Student: The target is a DNA-binding NarL/FixJ family response regulator: MEAANRGNGRDRDVLRLLYQGLDDATVARRLGVSHRTVQRRVQRIMTDLGVSGRFALGAKAQELGLIFGINQSANSPGG

The starting nanobody is: QVQLVESGGGLVQAGGSLRLSCAASGSSYDFIFMGWYRQAPGKQRELVAAILRGGSTFYGDFVKGRFTISRGNAKNTVYLQMNSLSVEDTAVYYCAAHQNTYGESEDNYWGQGTQVTVSS

Predicted structure:
């Protein structure tokens, strides 16, 4: 359990489960990680995206297509 | 003025590998996001891979561990290593970058795209 990048591919899973309305404890159980690990991943992504708070995190992450794929409601490239 | 320049696309046999590169030309920038999207004919554009300033990476579900995104030593360059390619990976691949100027989408930059064609 010492590889720093283990579970980096799971950040999208964390965001998707939070989007469904699950709390951190439930997300942690679902992914087989600790509650603290979920909190740490969320904080890291917020820091990386330059946002504060989970509402802003969700909005910015989805604007970039990080939760679901880019859909017709995402920013238009013609714009 | 920022322009994103992709390279490394082309024709490859199924099972093969390609490495895509994208560099921002002009002034040096510290993008919060750089990534790759792809679009096949008749399909919607979809996320392939993204890397954030702090090193967090995201991959589309279809990638299944086959692709790896990384940043170059210069913070304005991103690479996509694509292994175990299949015909379904055939698409135009677009580089994208986002510079955070207080949350406005007008700071999203796109490359012109590079064609990847996988033959069986």
């Amino acid at each position: 359990m010492e590889a720093a990048n283990r579970g980096n591919g799971r950040d999208r899973d964390v965001l998707r489960l939070l989007y469904q309305g699950l709390d951190d404890a439930t997300v942690a159980r679902r992914l087989g990680v600790s509650h603290r690990t979920v909190q740490r991943r969320v904080q890291r992504i917020m820091t990386d995206l330059g946002v504060s708070g989970r509402f802003a995190l969700g909005a910015k992450a989805q604007e970039l297509g990080l939760i679901f794929g880019i859909n017709q409601s995402a920013n238009s490239p013609g714009g | 003025q920022v322009q994103l320049v992709e390279s490394g696309g082309g024709l490859v046999q199924a099972g093969g590998s390609l490495r895509l590169s994208c560099a921002a030309s002009g002034s040096s920038y510290d993008f919060i996001f750089m990534g790759w999207y792809r679009q096949a004919p008749g399909k919607q554009r979809e996320l392939v891979a993204a890397i954030l300033r702090g090193g967090s990476t995201f991959y589309g579900d279809f990638v299944k561990g086959r692709f790896t995104i990384s940043r170059g030593n210069a913070k304005n360059t991103v690479y996509l290593q694509m292994n175990s390619l299949s015909v379904e990976d055939t698409a135009v691949y677009y580089c994208a970058a986002h510079q955070n100027t207080y949350g406005e989408s007008e700071d999203n930059y796109w490359g012109q795209g590079t064609q990847v064609t996988v033959s069986s």

Tutor: All structures and binding outcomes here are computed, not measured.

Student: Numbering sequentially along each chain, could N100V+G103Q boost binding?

Tutor: No, predicted binding stays about level. In the binder's CDR3, Asn100 only grazes target Gly50, and Gly103 target Lys60. Neither replacement holds a contact, so little is lost.

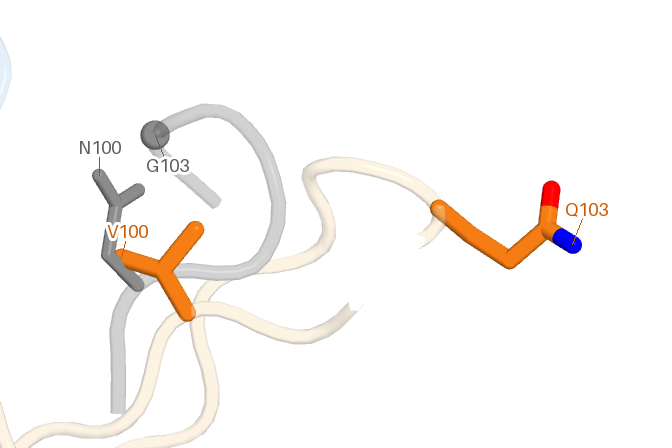
N100V+G103Q, with the old binder laid onto the new pose: old side chains are gray, new ones orange, and target residues, otherwise blue, too distant to draw. The close-ups each come from a single predicted structure, whose polar contacts are dashed; a bond that most other predictions lack is treated as absent in the text.

Student: Is the D30S+F33L mutant stronger or weaker?

Tutor: Neither; it is predicted to be about equal. CDR1 position 30 has no lasting contact either way. Leu33 keeps phenylalanine's packing against target Leu64 and adds target Leu66 as the pose shifts, suggesting either hydrophobic side chain serves.

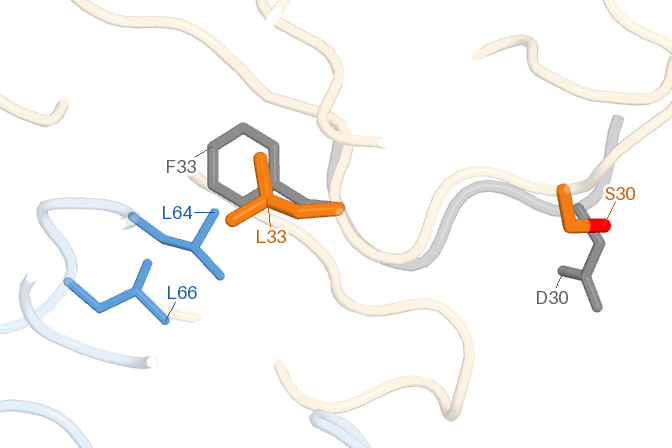
D30S+F33L with target Leu64 and Leu66.

Student: In which direction does I32N push binding?

Tutor: Upward, in the prediction. Ile32 merely brushes target Asp48 and Leu49; asparagine packs against both and hydrogen-bonds to the Asp48 backbone, which a hydrocarbon side chain cannot do. The pose shifts, and binder Asn100 and Tyr102 also bond to nearby target backbone. This becomes the working design.

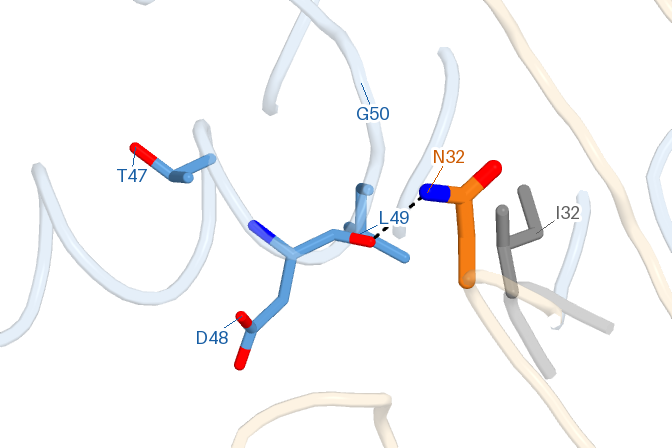
I32N with target Thr47, Asp48, Leu49 and Gly50.

Student: Could H98L+E104R boost binding?

Tutor: Yes, predicted binding improves, and both swaps join the working design. CDR3's Leu98 gives up histidine's hydrogen bond to target Lys60 but still rests against target Leu64. Position 104 stays unengaged, while the binder's framework gains contacts with target Gly69 and Asn71. Neither swap can be credited alone.

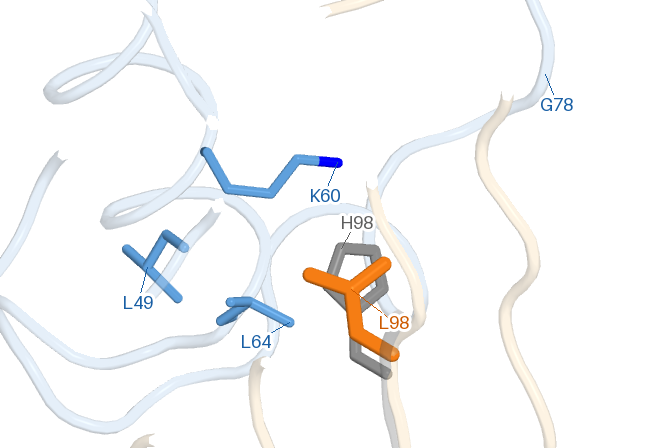
H98L with target Leu49, Lys60 and Leu64.

Student: Stronger or weaker for G54A+T101I?

Tutor: Much weaker, by prediction. CDR2's Ala54 keeps the backbone hydrogen bond to target Asp48, and Ile101 loses only a faint touch on target Gly50. Framework contacts with target Asn71 disappear, but the local changes hardly explain so large a drop.

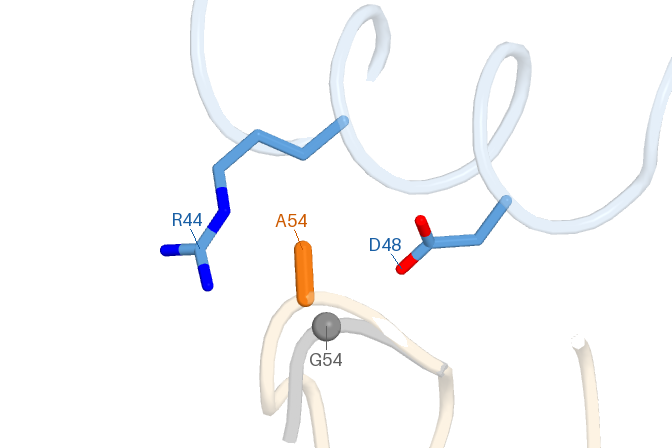
G54A with target Arg44 and Asp48.

Student: Which way does L52N+Y59T push binding?

Tutor: Sharply downward, with no reliable pose predicted. In the working design's CDR2, Leu52 lies against target Asp48 and Leu49, while Tyr59 packs against target Asn8 and bonds through its backbone to target Arg12. A polar residue at 52 or a smaller one at 59 may undo that packing.

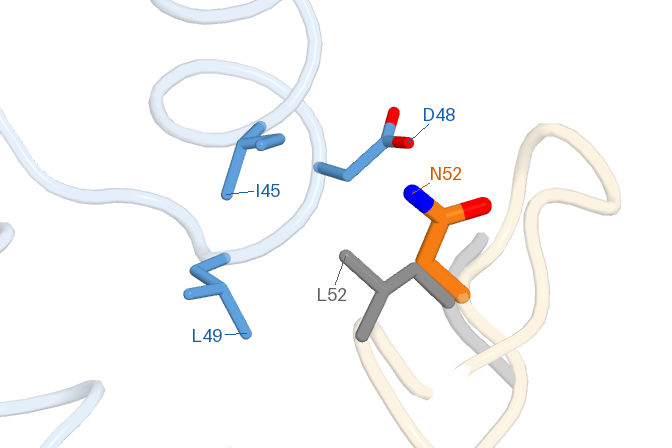
L52N laid onto the earlier pose, with target Ile45, Asp48 and Leu49.

Student: Could F58E+N100W strengthen binding?

Tutor: No, it is expected to reduce binding greatly, and the binder's placement becomes uncertain. CDR2's Phe58 normally nestles among target Asp11, Arg12, Leu15, Ile45 and Leu66, a partly greasy patch where burying glutamate is probably costly. Binder Asn100, which bonds to the backbone of target Leu49 and Gly50, is also gone.

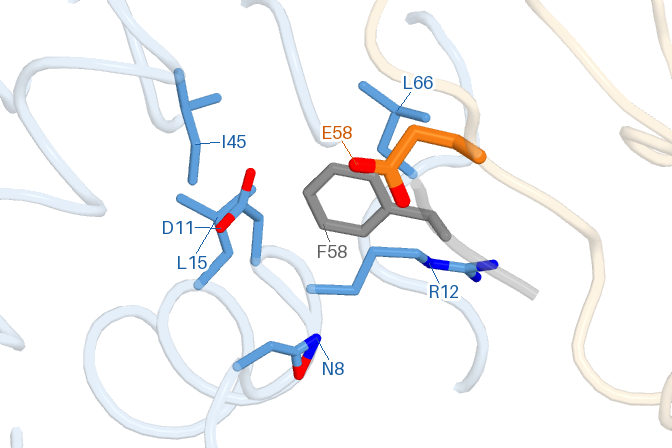
F58E with target Asp11, Arg12, Leu15, Ile45 and Leu66.

Student: Which word fits N32D+F58L, stronger or weaker?

Tutor: Weaker, by a wide predicted margin, with no dependable pose. Unlike binder Asn32, aspartate cannot donate a side-chain hydrogen bond to target Asp48's backbone, and leucine may underfill the space that binder Phe58 occupies. Either could be responsible.

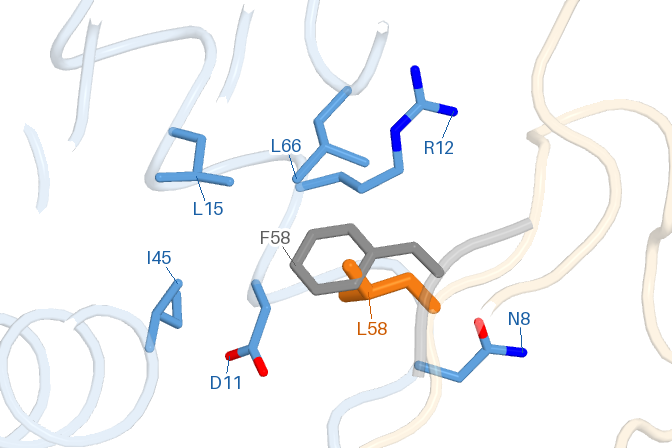
F58L with target Asp11, Arg12, Leu15, Ile45 and Leu66.

Student: Where does N32W+E106Y send binding?

Tutor: Downward, in the model. Binder Trp32 spreads over target Thr47 through Gly50 but lacks asparagine's hydrogen bond. CDR3's Tyr106 trades glutamate's salt bridge with target Lys60 for bonds to the backbone of target Leu49 and Gly50. Binder Asn100 and Tyr102 lose bonds there, so the new contacts seem to displace existing ones.

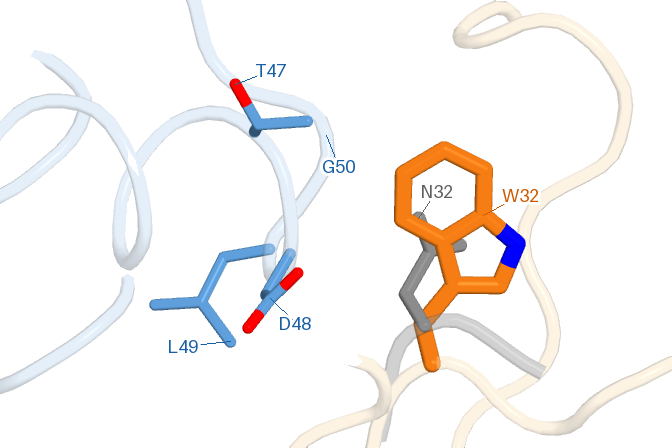
N32W with target Thr47, Asp48, Leu49 and Gly50.

Student: Could G54V boost binding?

Tutor: No, computed binding falls. Valine reaches target Arg44 but loses glycine's backbone bond to target Asp48, and binder Asn32 and Leu52 both let go of target Leu49. A branched side chain probably disturbs how this loop sits.

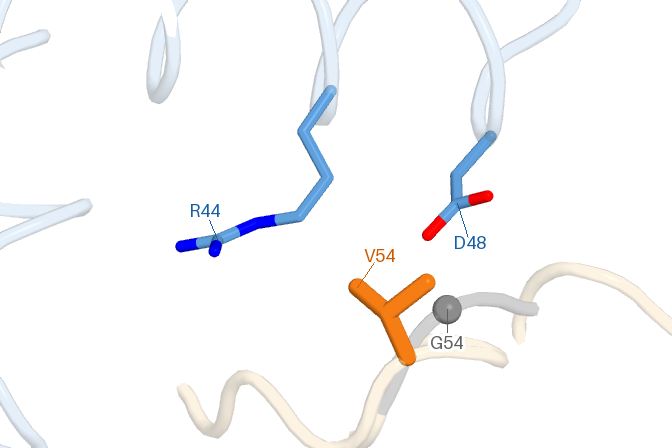
G54V with target Arg44 and Asp48.

Student: Is F58L+L98D stronger or weaker?

Tutor: Far weaker, as modelled. The pose shifts, binder Leu58 fails to hold phenylalanine's patch, and Asp98 loses leucine's contact with target Leu64. Shrinking one hydrophobic side chain and charging another plausibly loosens both footholds.

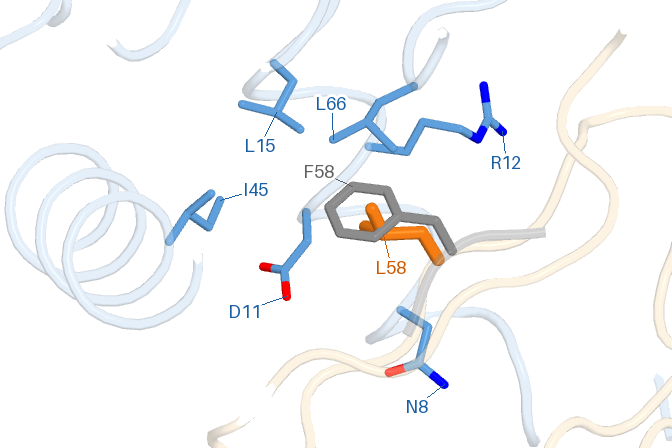
F58L with target Asn8, Asp11, Arg12, Leu15, Ile45 and Leu66.

Student: In which direction does T57I move binding?

Tutor: Nowhere much; the prediction stays put, as does the working design. This CDR2 position goes from skimming target Asn8 to skimming target Gly7, so it looks peripheral. Binder Asn100 loses its bonds to target Leu49 and Gly50 without evident cost.

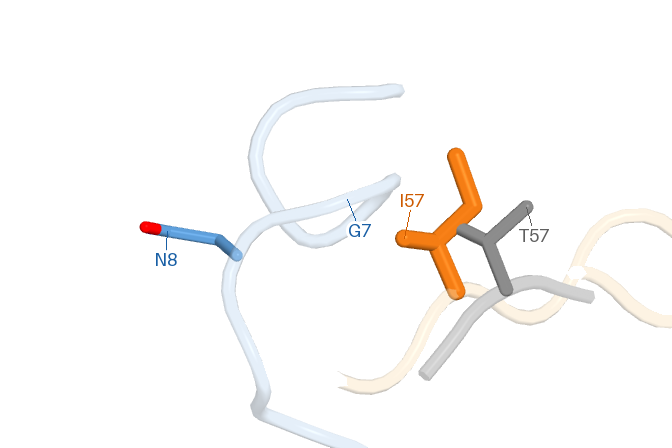
T57I with target Gly7 and Asn8.

Student: Could A50K+F58L improve binding?

Tutor: No, predicted binding drops steeply, and no trustworthy pose emerges. Binder Ala50 just reaches target Leu66, where a long, charged lysine may fit poorly. Every mutant so far containing F58L fares badly, which implicates the lost ring, though another swap always accompanies it.

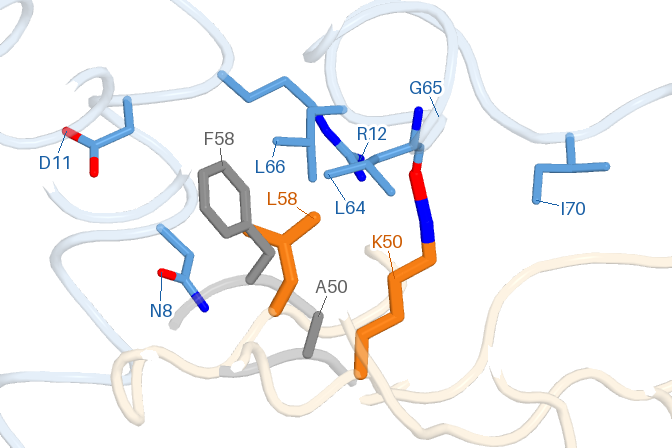
A50K+F58L with target residues including Asp11, Arg12, Leu64 and Leu66.

Student: Stronger or weaker for L52K+Y102Q?

Tutor: Much weaker in the prediction, which cannot place the binder with confidence. Lysine might seem suited to target Asp48, but binder Leu52 also covers target Leu49, and both polar replacements accompany large losses. Removing Tyr102's ring from target Gly50 and Val51 could also matter.

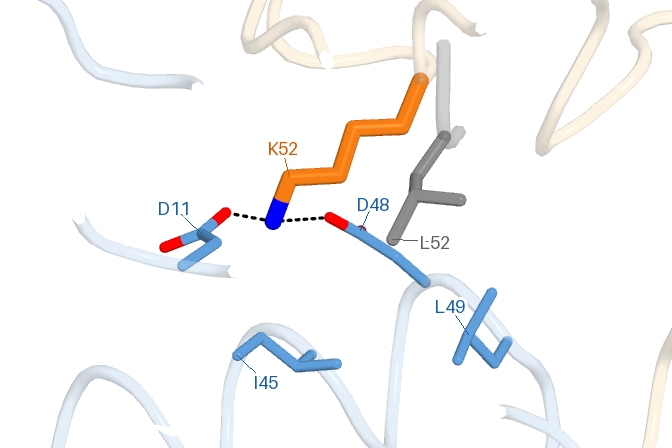
L52K with target Asp11, Ile45, Asp48 and Leu49.

Student: Which way does T101G push binding?

Tutor: Neither way; computed binding is about unchanged, and the working design stands. Binder Thr101 scarcely meets target Gly50, and glycine makes no stable contact. Neighboring CDR3 bonds to that target residue lapse too, suggesting they are dispensable.

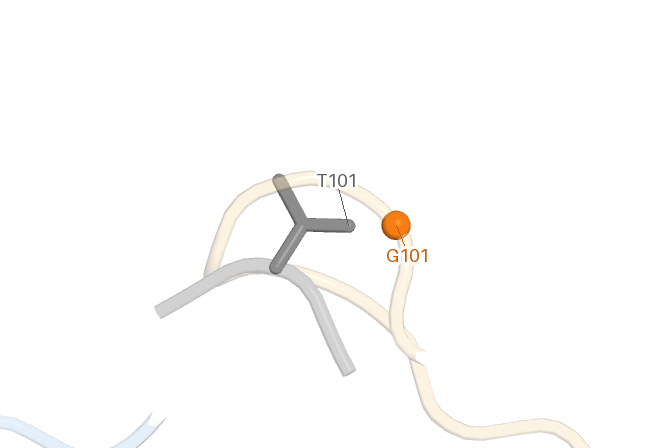
T101G, with no target residue near enough to draw.

Student: Could R53K+N108L boost binding?

Tutor: Yes, it is predicted to, and both swaps are kept. In CDR3, Asn108 has no steady contact, whereas Leu108 packs against target Leu64 and bonds through its backbone to target Asn75. CDR2's Lys53 touches target Asp48 less than arginine does, and framework Arg45 engages target Asn71 further. The added hydrophobic packing is a plausible cause, though the swaps come together.

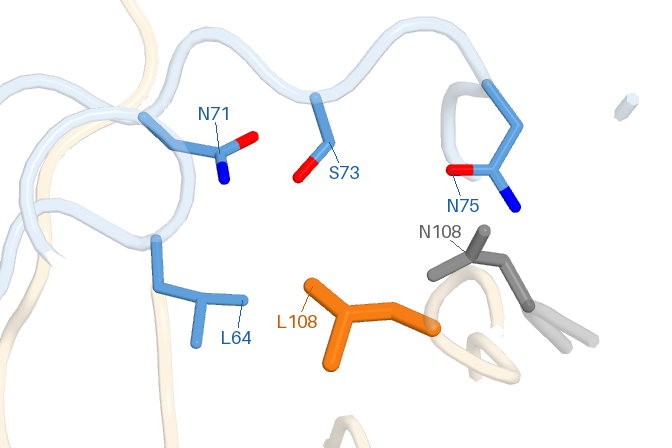
N108L with target Leu64, Asn71, Ser73 and Asn75.

Student: Which design comes out best overall?

Tutor: The one carrying I32N+R53K+H98L+E104R+N108L, with a confidently modelled interface and far better predicted binding than the start: QVQLVESGGGLVQAGGSLRLSCAASGSSYDFNFMGWYRQAPGKQRELVAAILKGGSTFYGDFVKGRFTISRGNAKNTVYLQMNSLSVEDTAVYYCAALQNTYGRSEDLYWGQGTQVTVSS

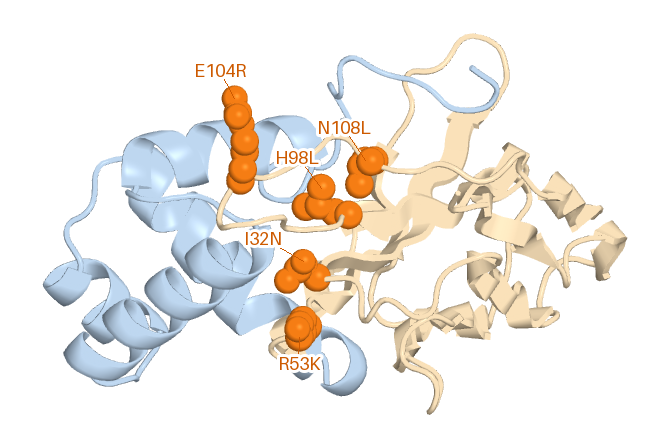
The final complex, target pale blue and binder pale orange, with side chains that differ from the start as orange spheres.

Student: What does this target want from a binder?

Tutor: The predictions favor hydrophobic cover for its helical leucines: aromatic Phe58 against target Leu15 and Leu66, Leu52 and Leu98 against target Leu49, and Leu108 plus phenylalanine or leucine at 33 against target Leu64.

Polar contacts surround these. In the framework, Asp61 forms salt bridges with target Arg12 and Arg16, Tyr37 bonds to target Leu64's backbone, and Arg45 and Trp110 hold the target loop around Asn71 and Asn75. The predictions also favor glycine at binder position 54 and asparagine at 32, although the latter's hydrogen bond does not persist in the final interface.

They argue against bulk at binder positions 32 and 54 and, on the evidence of paired swaps, against polar residues at 52, charge at 50 or 98, and losing the ring at 58.